Mutating a nanobody against the repressor YvoA

The target was the HTH-type transcriptional repressor YvoA from Eubacteriales, possibly a single domain of it.

Target sequence: MRAVQFFASIPIYLQVMGDMKRDMAAGALPAGGRVDSVRALAARYGINLNTMQRACAELEREGLLVTRRGIGSFVTEDRERLEALREEMARGLAQAYLEGMAGLGFGRAEAEARLKREGEE

The site was mostly helical, with an adjoining loop near the N-terminus, and the binder was a 119-residue nanobody.

Starting sequence: EVQLLESGGGEVQPGGSLRLSCAASGFTLGTYLMSWYRQAPGKQREWVSHITPRGVIDYAESVKGRFTISRDNAKNTLYLQMSSLRAEDTAVYYCARFNVLFINLGPVWGQGTLVTVKP

Backbone model:
């Protein structure tokens, strides 16, 4: 697991949720795969147990984690849900790019052209 | 252009109430993590409350039970209803938009609205 630096002004449980979602979308936490225990995850992130429990509970409510009593926690087997997460992430990155380019004075057409240029180098 | 414009700040007596508004433009408010922050003179900006796209709400302990966050997606506006105001609530209140999946890209901040609680 990579080192995670937390922003002090944002609740840590939301940051941990985001980090785990990125791993799910990228396949580092694959569909149906076992996820470490809440205690093990809290130790690896360097956060208290209650914060980790909240992050996992919210991921379960979002349909991304499944707890099987007496067995453990797993990434959902619902591949459509995981693809929806990946699409949400892609849309967010695209919007951030367009907003950043607009802040520099570039229109959508120029922003698109710059992406094409970057891919051809 | 993405903008957040806060309003509703002002001077109020202890125990009073105010409602802050944050009008969002250039994006759909309900699809982002929306938050209220505040900064008292000489202090660091601190988190007050948030509402997630799914409608999950949370509050800092210091305001729980006194403040209520809400949104009106049709008006693209975030609200903070403040009641039982105390002197320590005096601060500039900021609206913030976060993409929780890419927090390192940073938030969009409003300009802030001043709340002053005076005896």

Numbering runs sequentially along each chain, not by an antibody scheme. The target's loop offered F7, S9, I10 and P11, followed by helical Y13 and L14. Other target helices supplied charged R54, E58 and E62, and hydrophobic L85, M89 and L93 near K21 and R22. All structures and binding outcomes here were computational predictions, with nothing measured in an assay. Each step mutated the template, meaning the best design so far.

Step 1 made V56H/D58M in CDR2, where V56 grazed target E58 and D58 formed a salt bridge with target R54. The variant underperformed in silico and could not be placed reliably on the target. Losing the charge pair was a plausible cause, though H56 may have contributed.

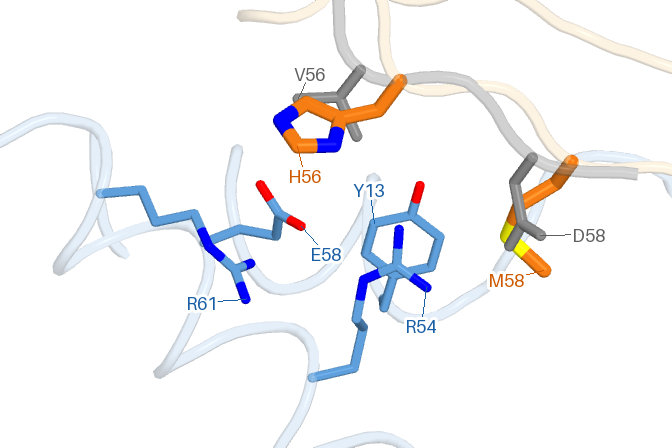
Binder D58M/V56H near target Y13, R54, E58 and R61, with old side chains gray, new ones orange and target residues blue. Each close-up shows one of several predicted models, with close polar atoms joined by dashes; the discussion ignores those that don't recur across predictions.

Step 2 tried D58R/N104Y, replacing the same aspartate and a CDR3 asparagine that rested against target F7. The pair was predicted to destabilize the complex. No dependable pose emerged, but an arginine facing target R54 would be expected to turn attraction into repulsion.

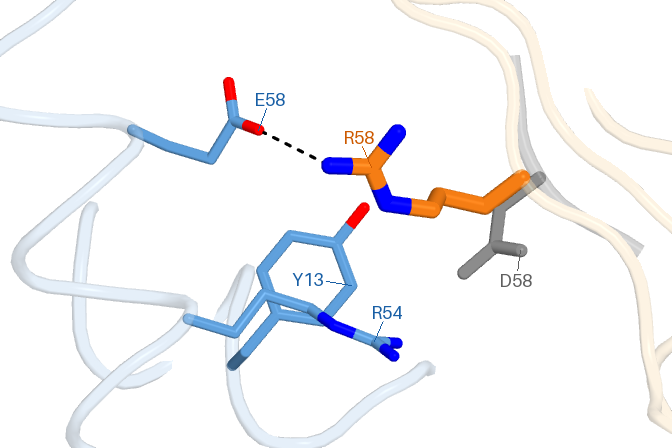
Binder D58R with target Y13, R54 and E58.

Step 3 introduced L101F/F102W in CDR3. L101 lay against target K21, L85, E88 and M89, its backbone hydrogen-bonded to target R22, while F102 touched target R22, M89 and L93. This design outperformed the start in silico by a wide margin and became the template. Both residues kept those partners, and W102 added a hydrogen bond to the backbone of target M89. Larger aromatic side chains may have filled this hydrophobic patch better, although their effects were not separated.

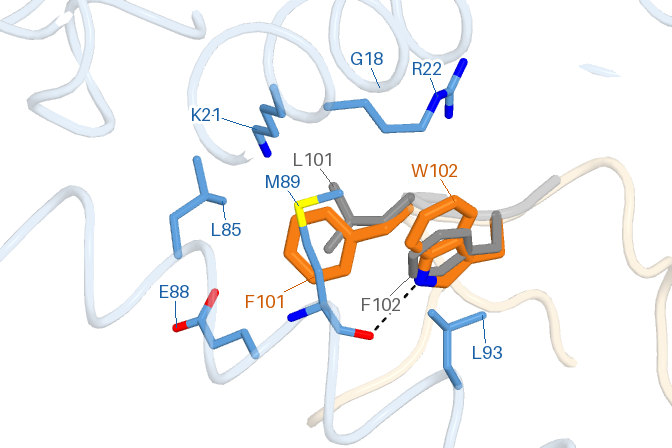
Binder L101F/F102W among target G18, K21, R22, L85, E88, M89 and L93.

In step 4, Y32F/R54S changed a CDR1 tyrosine that brushed target Q95 and E99 and a CDR2 arginine lying against target E62. It underperformed the template in silico. F32 settled against target Q95, but S54 hardly reached target R61 and E62, suggesting that serine was too short.

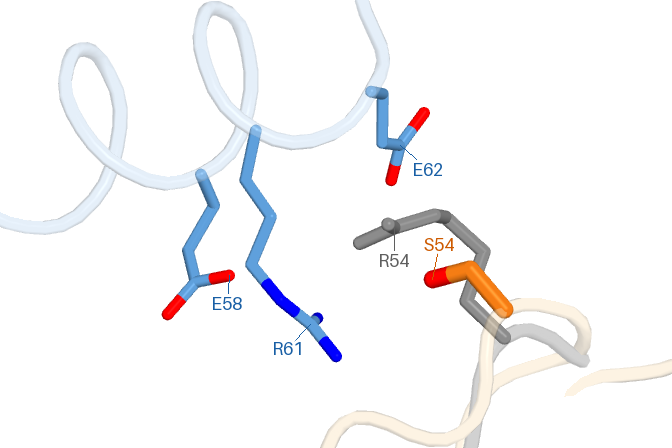
Binder R54S beside target E58, R61 and E62.

Step 5 was G26N/N104I. Binder G26 lightly touched target Q95, and N104 contacted target F7. The mutations were predicted to destabilize the complex. I104 still met target F7 and binder Y32 gained a hydrogen bond to target Q95, but N26 made no lasting contact. CDR1 may have needed glycine's backbone freedom.

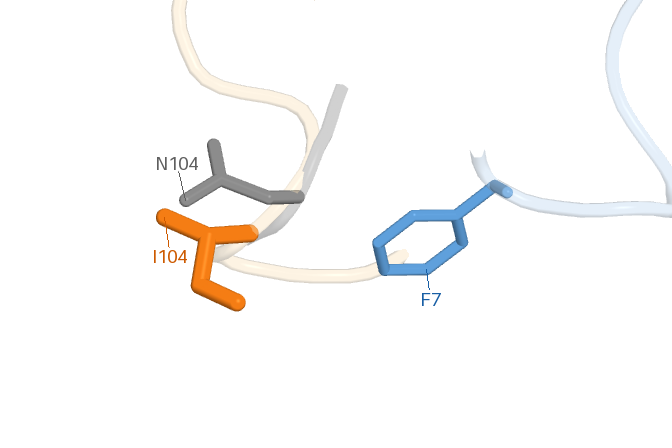
Binder N104I next to target F7.

Step 6 tested V56E/D58E. In this template V56 leaned on target E58, while D58 sat against target Y13, hydrogen-bonded to it and paired with target R54. Strong destabilization of the complex was predicted. Binder E56 took over the salt bridge to target R54 but sat near the like charge of target E58, and binder E58 lost steady contact. New links from binder Y32 to target Q95 and binder R54 to target E58 did not compensate. Placement of the acid apparently mattered as well as its charge.

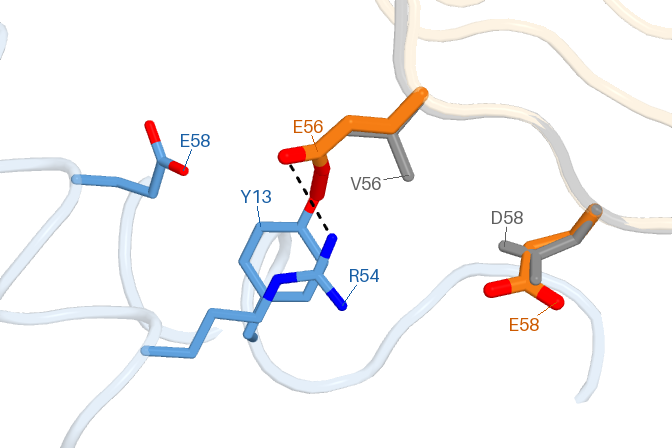
Binder V56E/D58E with target Y13, R54 and E58, the old binder laid onto the new pose.

Step 7, D58N/R97T, altered the aspartate engaging target Y13 and R54 and the CDR3 arginine paired with target E99. The design underperformed badly in silico and gave no trustworthy pose. Neutralizing the binder's side of both salt bridges probably removed important anchors.

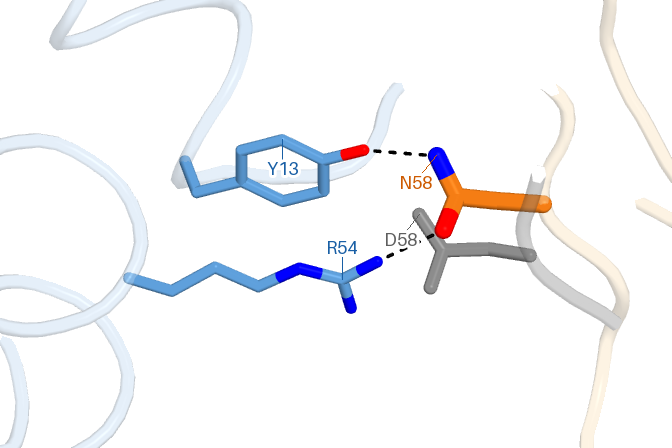
Binder D58N with target Y13 and R54.

Step 8 combined D58I/F101V, at the partner of target Y13 and R54 and the ring covering target K21, L85, E88 and M89. These mutations were predicted to destabilize the complex greatly. I58 touched the same neighbors without polar bonds, and V101 no longer reached target L85 or E88. Binder V100 picked up target L14 while H50 lost target P11. Either substitution could have explained the drop.

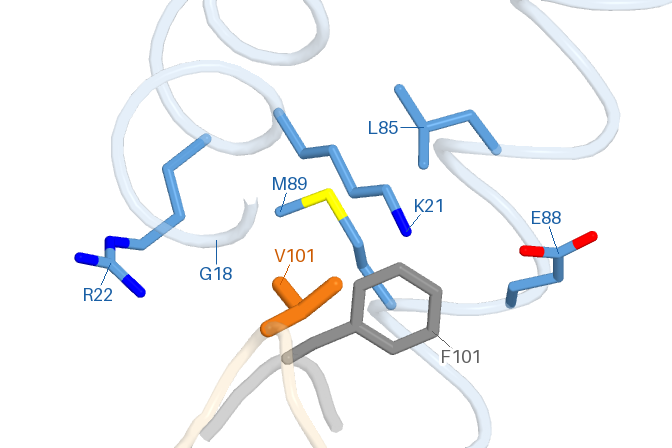
Binder F101V among target G18, K21, R22, L85, E88 and M89.

For step 9, D58F/N99H again replaced the aspartate facing target Y13 and R54, along with a CDR3 asparagine that skimmed target G92. In silico it underperformed by a large margin, and its placement was uncertain. A phenyl ring could supply neither of aspartate's polar bonds, a likely part of the cost.

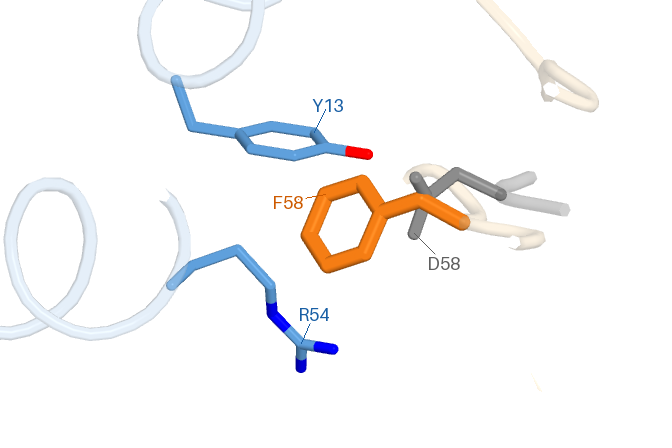
Binder D58F beside target Y13 and R54.

Step 10 made R54L/N99S, where binder R54 rested on target E62 and N99 just reached target G92. A large destabilization of the complex was predicted. L54 still touched target E62, S99 had no stable partner, and binder H50 lost target P11. Removing a positive charge near target glutamates may have hurt, but these modest contact changes did not explain the size of the loss.

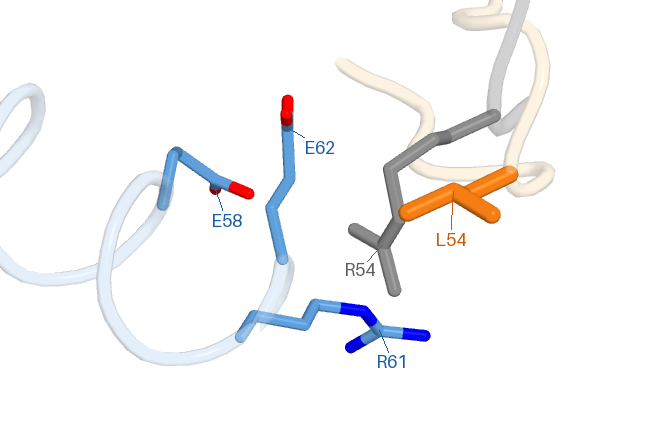
Binder R54L near target E58, R61 and E62.

Step 11 applied Y32W/F101L. Y32 sat at the fringe of target Q95 and E99, and F101 covered target K21, L85, E88 and M89. The variant underperformed in silico. W32 lay against target Q95, and the restored leucine kept the ring's partners. Leucine perhaps filled the space less fully, though a cost from W32 could not be excluded.

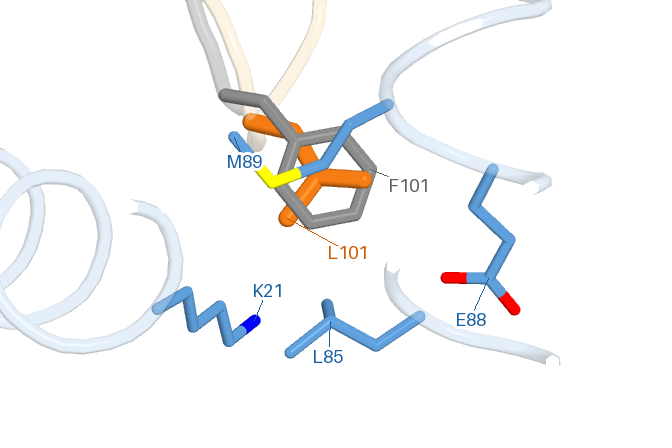
Binder F101L with target K21, L85, E88 and M89.

Step 12 was H50Y/N104I. H50 in CDR2 nestled among target P11, Y13 and L14 and hydrogen-bonded to that tyrosine, while N104 met target F7. The pair was predicted to destabilize the complex severely, leaving no reliable pose. Since I104 had allowed a pose in step 5, suspicion fell on Y50, possibly too bulky for its niche.

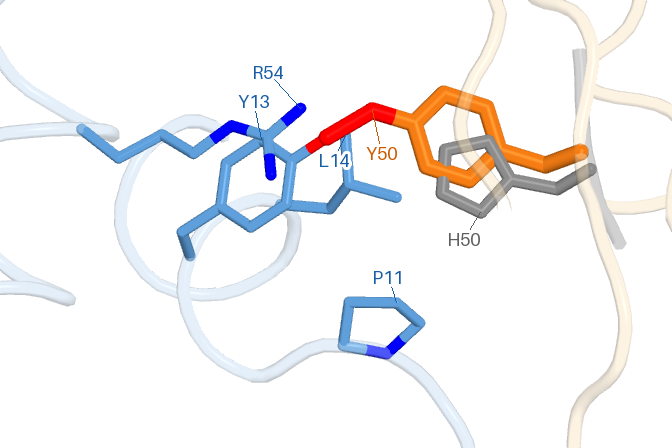
Binder H50Y among target P11, Y13, L14 and R54.

Step 13 introduced T31N/W102F. T31 in CDR1 had no consistent contact, whereas W102 touched target R22, M89 and L93 and hydrogen-bonded to the M89 backbone. The design outperformed the template in silico and replaced it. N31 grazed target R91, F102 kept the packing without the hydrogen bond, and binder R54 gained a salt bridge to target E62. Tryptophan thus looked dispensable, pointing to F101 as the likelier source of the gain in step 3.

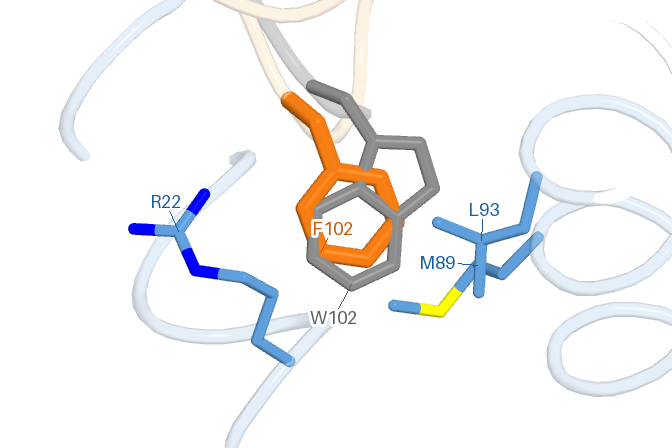
Binder W102F with target R22, M89 and L93.

In step 14, G26N/F101T changed a glycine whose backbone now hydrogen-bonded to target Q95, plus the ring on target K21, L85, E88 and M89. It underperformed heavily in silico. N26 only brushed target Q95. T101 touched target G18, K21 and M89 but lost L85 and E88, and binder V100 met target L14. As with valine, a small branched residue seemed unable to span the patch.

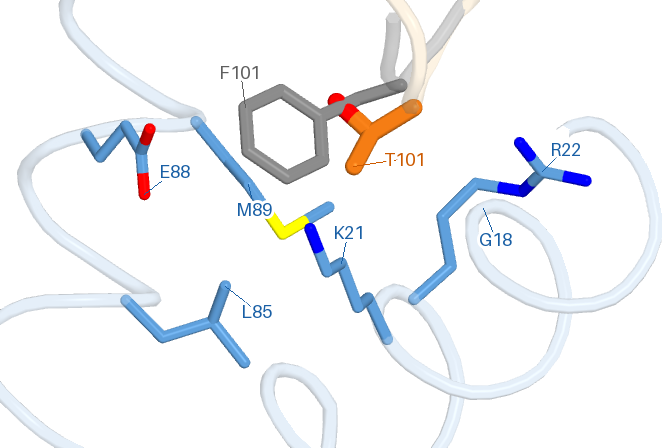
Binder F101T among target G18, K21, R22, L85, E88 and M89.

Step 15 tried F101I/F102I, exchanging both rings on the surface around target L85, M89 and L93. The mutations were predicted to destabilize the complex sharply, and no credible pose was found. Hydrophobicity alone appeared insufficient, perhaps because branched isoleucines lacked the rings' reach and flat faces.

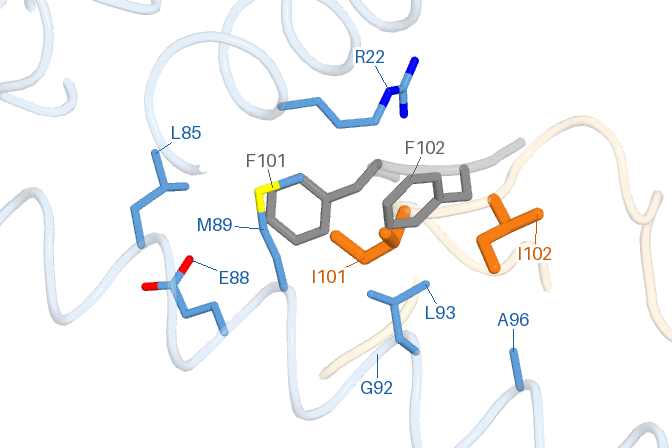
Binder F101I/F102I with target R22, L85, E88, M89, G92, L93 and A96.

Step 16 made R54E/N104D. Binder R54 formed a salt bridge with target E62, although near positive target R81, and N104 lay on target F7. The result underperformed in silico. D104 kept its contact, binder L105 lost target A96, and E54 sat close to target E62 and E88. Repulsion among these acids was a reasonable explanation.

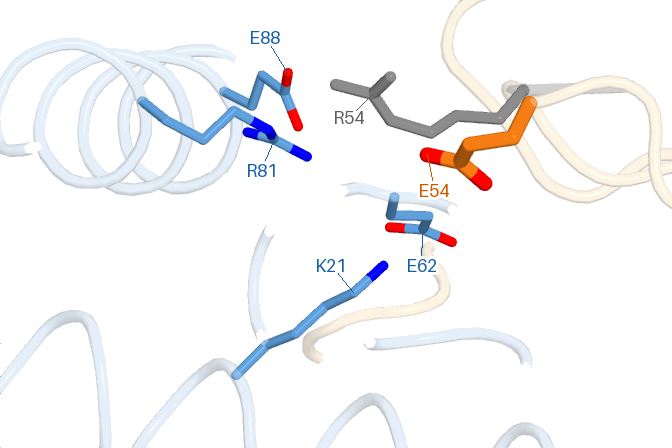
Binder R54E near target K21, E62, R81 and E88.

Step 17, D58Q/F101K, replaced the acid paired with target R54 and the ring against target K21, L85, E88 and M89. The complex was predicted to be much destabilized, with no settled pose. Glutamine lacked the charge for the salt bridge, and lysine probably suited neither the hydrophobic patch nor nearby target K21 and R22.

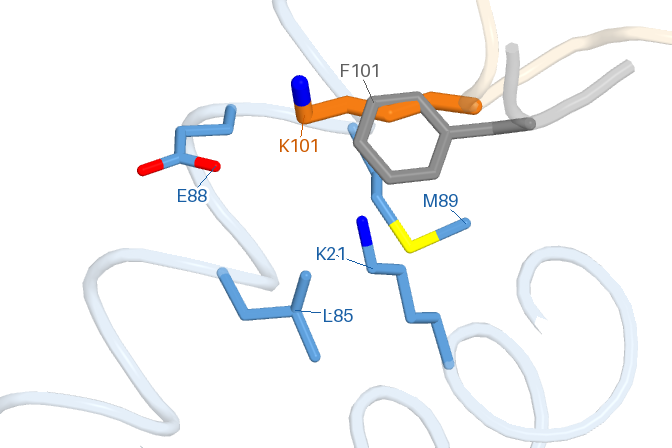
Binder F101K with target K21, L85, E88 and M89.

Step 18 tested V56T/L105E. V56 rested against target E58, and L105 in CDR3 against target A96. The pair was predicted to stabilize the complex and was carried forward. T56 hydrogen-bonded to target E58, while E105 held no steady contact. Binder F101 gained target R22, P107 gained target F7, and I103 traded target F7 and I10 for L14. Threonine plausibly helped by offering a hydroxyl on a valine-sized frame, though the CDR3 rearrangement may also have counted.

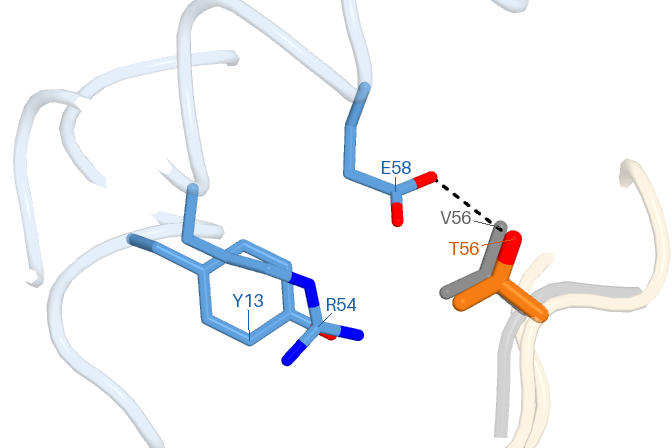
Binder V56T beside target Y13, R54 and E58.

Step 19 applied N31D/P107F, where N31 lightly touched target R91 and P107 in CDR3 lay against target F7. This variant underperformed greatly in silico. D31 formed a salt bridge with target R91, and F107 met target I10 instead of F7. Binder I103 regained target F7, but binder H50, F98 and F101 lost target P11, F7 and R22, respectively. Replacing rigid proline with a bulky ring may have disturbed more than the new charge pair repaid.

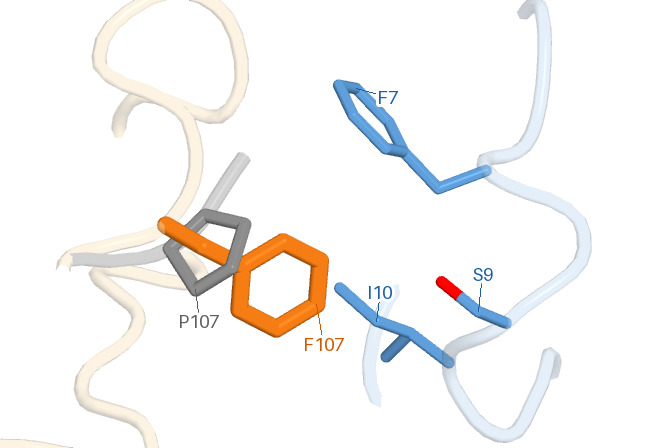
Binder P107F with target F7, S9 and I10.

The best design came from step 18 and far outperformed the start in silico, with a confidently predicted interface. It carried T31N/V56T/L101F/L105E, position 102 having returned to phenylalanine.

Final sequence: EVQLLESGGGEVQPGGSLRLSCAASGFTLGNYLMSWYRQAPGKQREWVSHITPRGTIDYAESVKGRFTISRDNAKNTLYLQMSSLRAEDTAVYYCARFNVFFINEGPVWGQGTLVTVKP

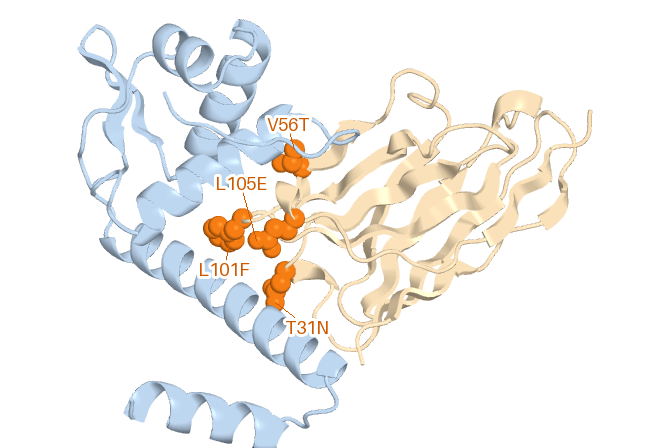
The final complex, with the target pale blue, the binder pale orange and side chains differing from the start as orange spheres.

The predictions favored aromatic rings at binder positions 101 and 102, covering target L85, M89 and L93 and the neighboring K21 and R22, with phenylalanine sufficient at both. In CDR2 they favored precise polar partners: H50 for target Y13, D58 for target Y13 and R54, T56 for target E58, and arginine at 54 near target E62. The modelled interface also rested on binder R97 pairing with target E99, G26 bonding to target Q95, and Y37, W47, F98 and P107 lining the target's N-terminal loop.

The predictions disfavored every variant that replaced binder D58, even with glutamate, as well as those with small or charged residues at 101, acids at 54 or 56, or larger rings at 50 or 107. Because mutations came in pairs, these preferences remained inferences. A new salt bridge did not ensure better predicted binding when established contacts were lost alongside it.